Engineer: The target is a phage protein from Streptococcus, possibly a single domain of it: MKNRIIDVFKVVNCLLVITVENPDFEDLRVNQFVKIGDKKYRVRSVPMIHSTPPQSVLNRDTFTIDYTDDEWLDKEAVFTTN

The starting nanobody, numbered sequentially along its chain: QVQLVESGGGLVQAGGSLRLSCAASGSISSYSLIGWYRQAPGKQRELVATINSPGRIYYADSVKGRFTISRDNAKNTVYLQMNSLKPEDTAVYYCRHLLVTEEDMPVYWGQGTQVTVSS

Analyst: All structures and outcomes here are computed predictions, untested by experiment.

Engineer: What does V100->I/D104->G/Y108->V do in the binder's CDR3?

Analyst: It is expected to reduce affinity. The larger I100 keeps target V17 and adds F9 and V11, while position 104 only grazes target M48 either way. However, V108 loses the tyrosine's contact with target H50, and binder V107 loses its backbone hydrogen bond to H50, which may outweigh the gains. The starting design remains the reference.

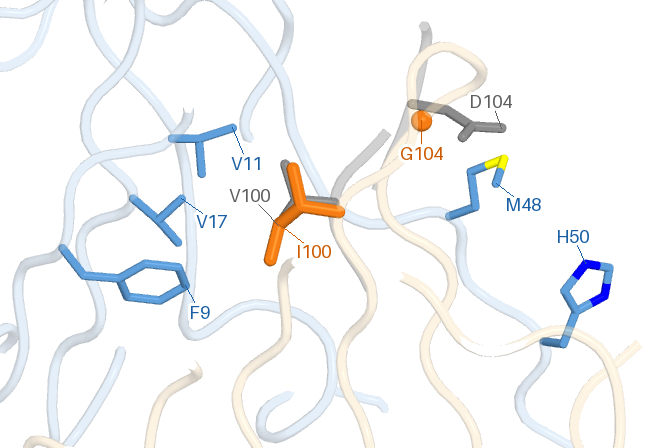
V100->I/D104->G near target F9, V11, V17 and M48, with old side chains gray, new ones orange and target residues blue. Each close-up shows one of several predicted models, with close polar atoms joined by dashes; the discussion ignores those that don't recur across predictions.

Engineer: And Y31->N/N52->P/L98->I, one swap in each CDR?

Analyst: Affinity is expected to fall. N31 lacks the tyrosine's hydrogen bond to the target V12 backbone, while I98 still meets target T62. Proline cannot donate N52's hydrogen bond to target D7, and binder R56 loses its bonds to target I6 and D7. That weakened polar network is a plausible cause.

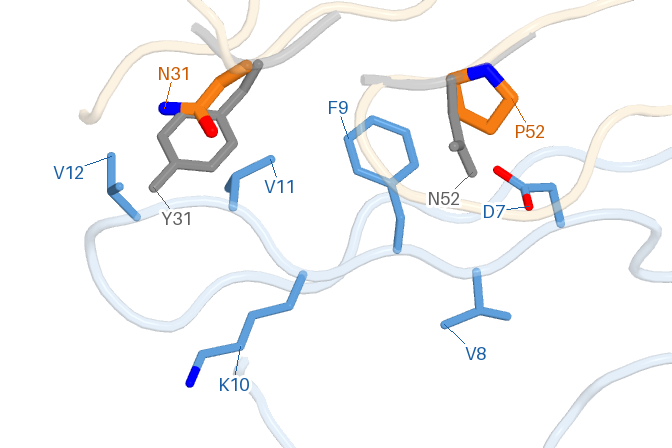
Y31->N/N52->P beside target D7, F9, V11 and V12.

Engineer: What about M105->L/P106->M in CDR3?

Analyst: This pair is expected to enhance affinity and becomes the reference. M105 spread over target S45 to P47 and T62 to T64; L105 keeps just P47 and the backbone bond to M48. Position 106 moves from target H50 to M48. The pose shifts, bringing binder Y31 to target D7 and F9, and binder L33 to D7. That new seating may matter more than the breadth of contact at 105.

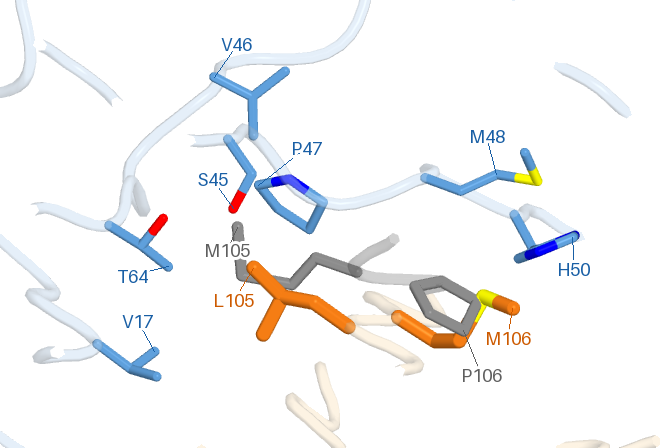
M105->L/P106->M near target P47, M48 and H50.

Engineer: How does N52->S/V100->T/Y108->V compare with that?

Analyst: A large reduction in affinity is expected. The shorter S52 loses the hydrogen bond to target D7. T100, valine's shape but more polar, lets go of target F9 and V17, and V108 hardly reaches target H50. Separate patches weaken together, so no single swap can be blamed.

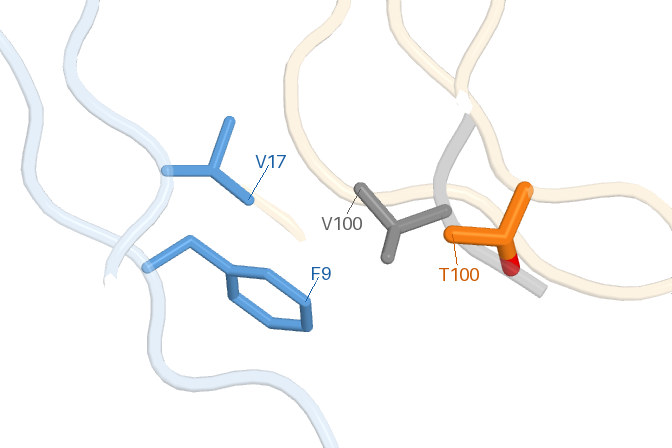
V100->T beside target F9 and V17.

Engineer: Suppose CDR3 takes R96->L/Y108->Q.

Analyst: That is expected to reduce affinity sharply, and the binder cannot be placed reliably. In the reference, R96 forms a salt bridge with target D61 and a hydrogen bond to T62, neither possible for a leucine side chain. Glutamine also removes the ring that lay against target H50.

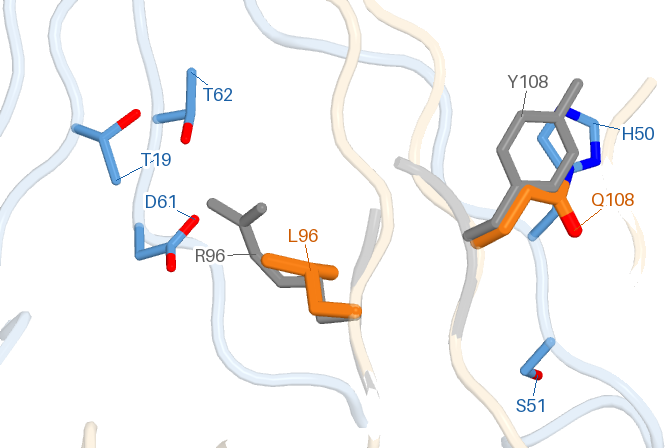
R96->L/Y108->Q laid onto the reference pose, near target H50, D61 and T62.

Engineer: What happens with L33->F in CDR1 and R56->Y in CDR2?

Analyst: Expected affinity drops steeply. F33 touches target D7 and T19, as leucine did. R56 had a salt bridge to target D7, a hydrogen bond to the I6 backbone and contact with L73, whereas the uncharged Y56 holds nothing consistently. That makes it the likelier culprit.

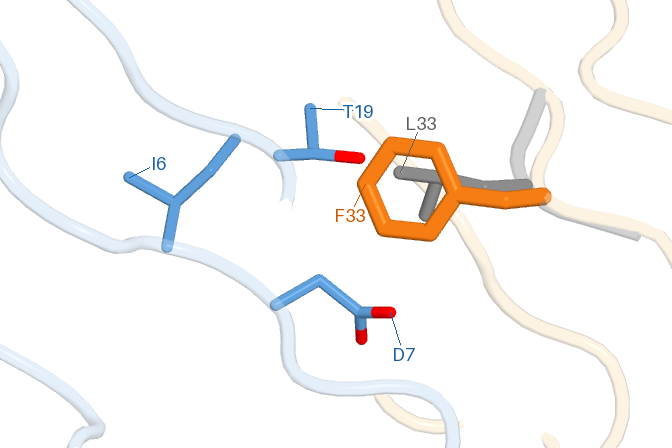
L33->F beside target D7 and T19.

Engineer: And L98->Y/L105->Y/Y108->T, all in CDR3?

Analyst: The design is expected to reduce affinity greatly, and its placement is uncertain. The leucines sat against target T62 and P47, where bulky rings may not fit, and threonine replaces the ring that met target H50. Without a dependable pose, these explanations are tentative.

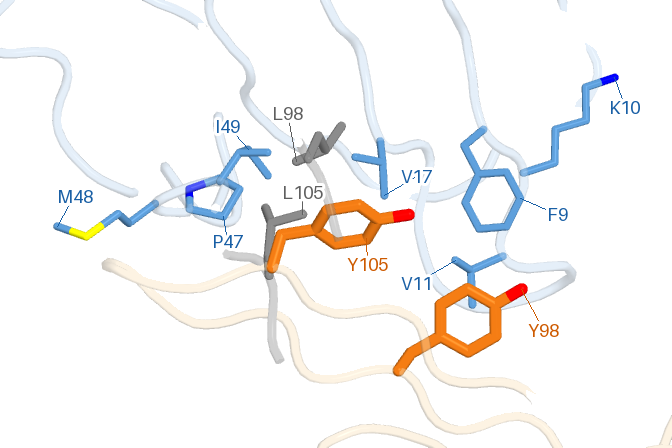
L105->Y/L98->Y with target F9, V17, P47 and M48.

Engineer: How about the smaller residues of R56->S/L105->G?

Analyst: They are expected to reduce affinity substantially. S56 only brushes target D7, giving up arginine's bonds. G105 retains the backbone bond to target M48 but has no side chain to cover P47. Binder Y31 also leaves target D7 and F9 for V11 and V12. Backbone pairing alone seems insufficient.

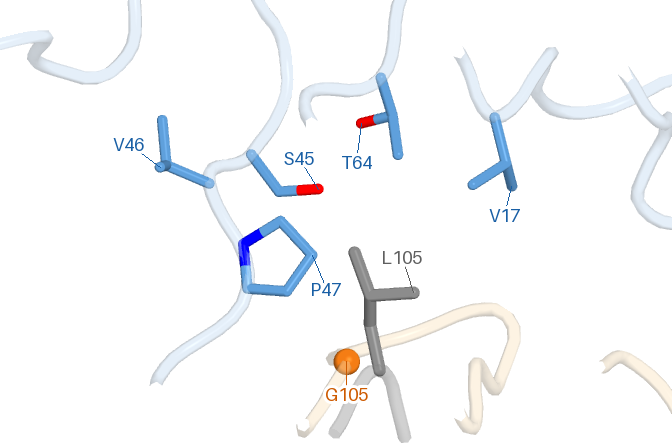
L105->G near target V17, V46 and P47.

Engineer: What does Y58->L in CDR2 do alongside L98->Y?

Analyst: Expect a large loss of affinity. L58 still touches target I6 and adds D7, but cannot make tyrosine's hydrogen bond to E21. Y98 keeps target T62, adds P47 and bonds to D61. Yet the pose shifts, and binder L33 loses target D7 and T19, suggesting that the new contacts come at their neighbours' expense.

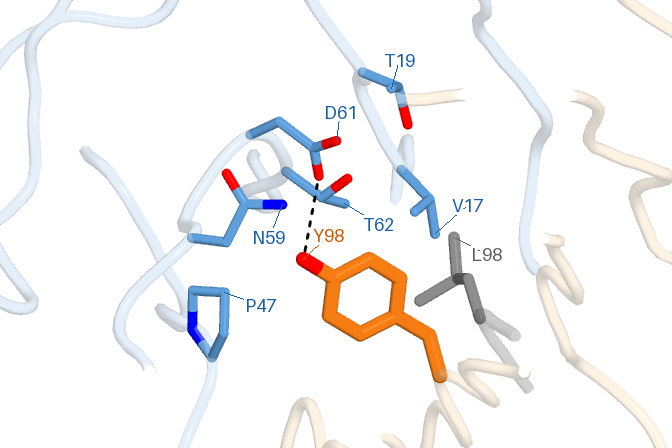
L98->Y among target P47, D61 and T62.

Engineer: And with lysine instead, Y58->K/L98->Y?

Analyst: This too is expected to reduce affinity heavily. K58 trades the bond to target E21 for a salt bridge with D74, but sits near the like-charged target R4. Y98 leaves target T62 for D7 and V17, and binder V100 loses V17. Charge repulsion and crowding could both contribute.

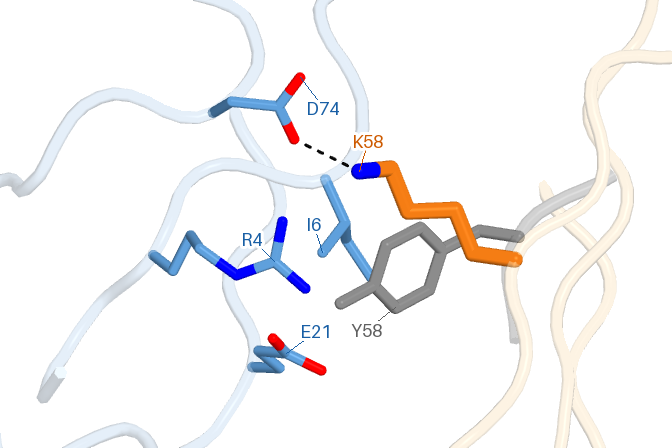
Y58->K among target R4, I6, E21 and D74.

Engineer: What about L33->K with T50->I in CDR2?

Analyst: A steep decline in affinity is expected. Where leucine simply rested against target D7 and T19, K33 forms a salt bridge and a hydrogen bond. Position 50 stays marginal to target I6, while binder framework residue L47 loses target I6 and E21. The contacts don't fully explain the drop, though burying a charge can cost more than a salt bridge repays.

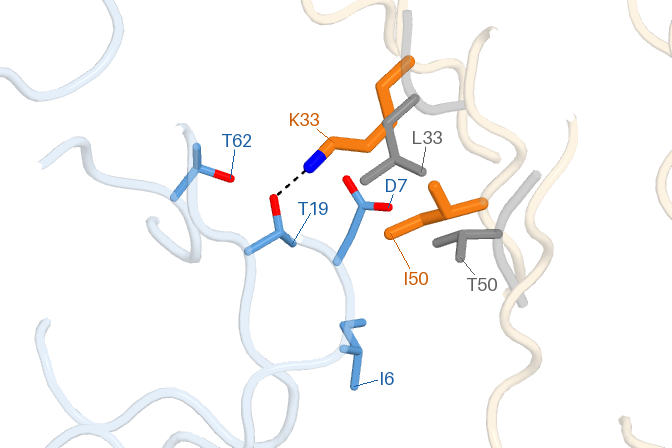
L33->K/T50->I near target I6, D7 and T19.

Engineer: How does N52->M/L105->D fare?

Analyst: It is expected to reduce affinity severely, with no trustworthy binding arrangement. Methionine cannot reproduce N52's hydrogen bond to target D7, and aspartate puts a charge where leucine covered the nonpolar target P47. Either could be responsible.

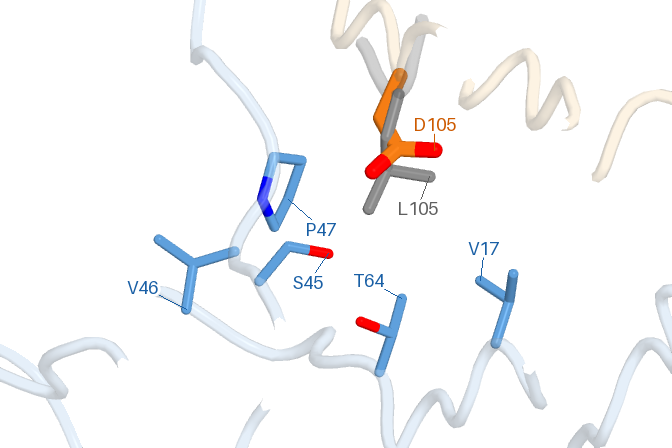
L105->D laid onto the reference pose, near target V17, V46 and P47.

Engineer: And R56->K/Y58->A in CDR2?

Analyst: Lower affinity is expected. K56 keeps the charge but loses the bonds to target I6 and D7, only skimming L73, so arginine's reach and shape may matter. A58 loses target E21 and scarcely meets I6.

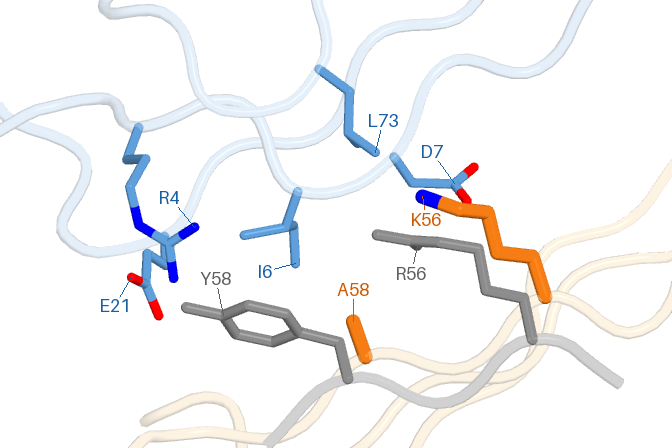
Y58->A/R56->K near target I6, D7, E21 and L73.

Engineer: What comes of Y58->H/V100->S?

Analyst: It is expected to enhance affinity, so it becomes the reference. Histidine's smaller ring preserves tyrosine's contact with target I6 and hydrogen bond to E21. S100 keeps target F9 but loses V17. Elsewhere, binder Q44, E102 and W109 gain target R60, V12 and V57, respectively. Those additions may help, but neither swap can be credited alone.

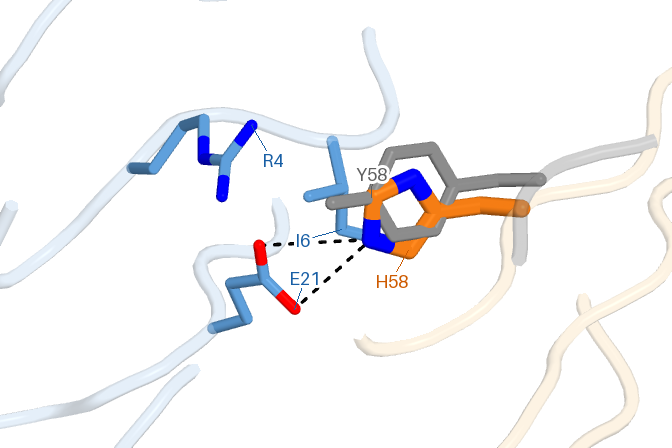
Y58->H beside target R4, I6 and E21.

Engineer: From there, what does R56->N/S100->N do?

Analyst: The swaps are expected to reduce affinity. The shorter, neutral N56 keeps none of arginine's hold on target I6, D7 and L73. N100 moves from target F9 to V11. The contacts just gained by binder Q44, E102 and W109 disappear, although W109 picks up target L58.

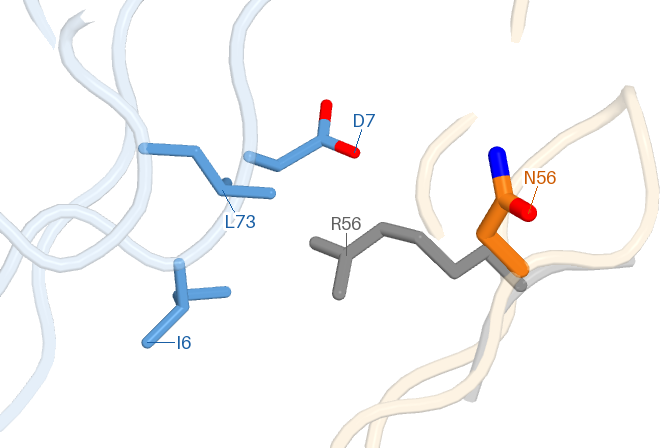
R56->N near target I6, D7 and L73.

Engineer: And S30->I in CDR1 with S100->V/V107->L in CDR3?

Analyst: An enhancement in affinity is expected, and this becomes the reference. S30 had no lasting contact, whereas I30 reaches target F9. The restored V100 keeps F9 and regains V17. L107, like valine, meets target P47 and I49 and pairs with the M48 and H50 backbone. Fuller nonpolar coverage around F9 may outweigh binder R96 losing its bond to target T62 and binder E102 losing V12.

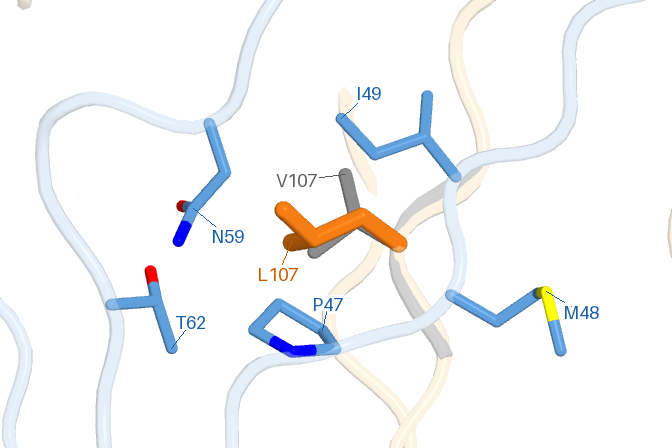
V107->L among target P47, M48 and I49.

Engineer: Which design is best overall?

Analyst: That last one, carrying S30->I/Y58->H/M105->L/P106->M/V107->L. It is expected to enhance affinity greatly over the start, and its interface is predicted with confidence: QVQLVESGGGLVQAGGSLRLSCAASGSISIYSLIGWYRQAPGKQRELVATINSPGRIHYADSVKGRFTISRDNAKNTVYLQMNSLKPEDTAVYYCRHLLVTEEDLMLYWGQGTQVTVSS

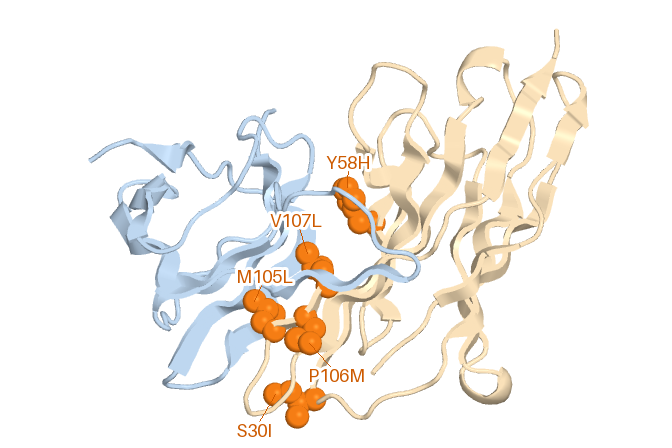
The final complex, with the target pale blue, the binder pale orange and side chains differing from the start as orange spheres.

Engineer: So what does this target want from a binder?

Analyst: The predictions favor backbone pairing of binder 105, 107 and 109 with target M48 and H50. Around it, they favor medium-sized nonpolar side chains: leucines at 105 and 107 for target P47, L98 for T62, and I30 and V100 for the F9 and V17 patch, although serine is tolerated at 100. Binder M106 and Y108 flank target H50.

On the polar side, they favor binder Y31 and N52 bonding to target D7 with L33 alongside, R56 reaching the target I6 backbone, and R96 and Y37 meeting target D61. Position 58 suits a ring that can hydrogen-bond to target E21.

They disfavor replacing either arginine, N52 or Y108, putting tyrosine at 98, lysine at 33 or 58, or glycine, aspartate or tyrosine at 105. Every swap came with others, so these preferences are inferred from combinations.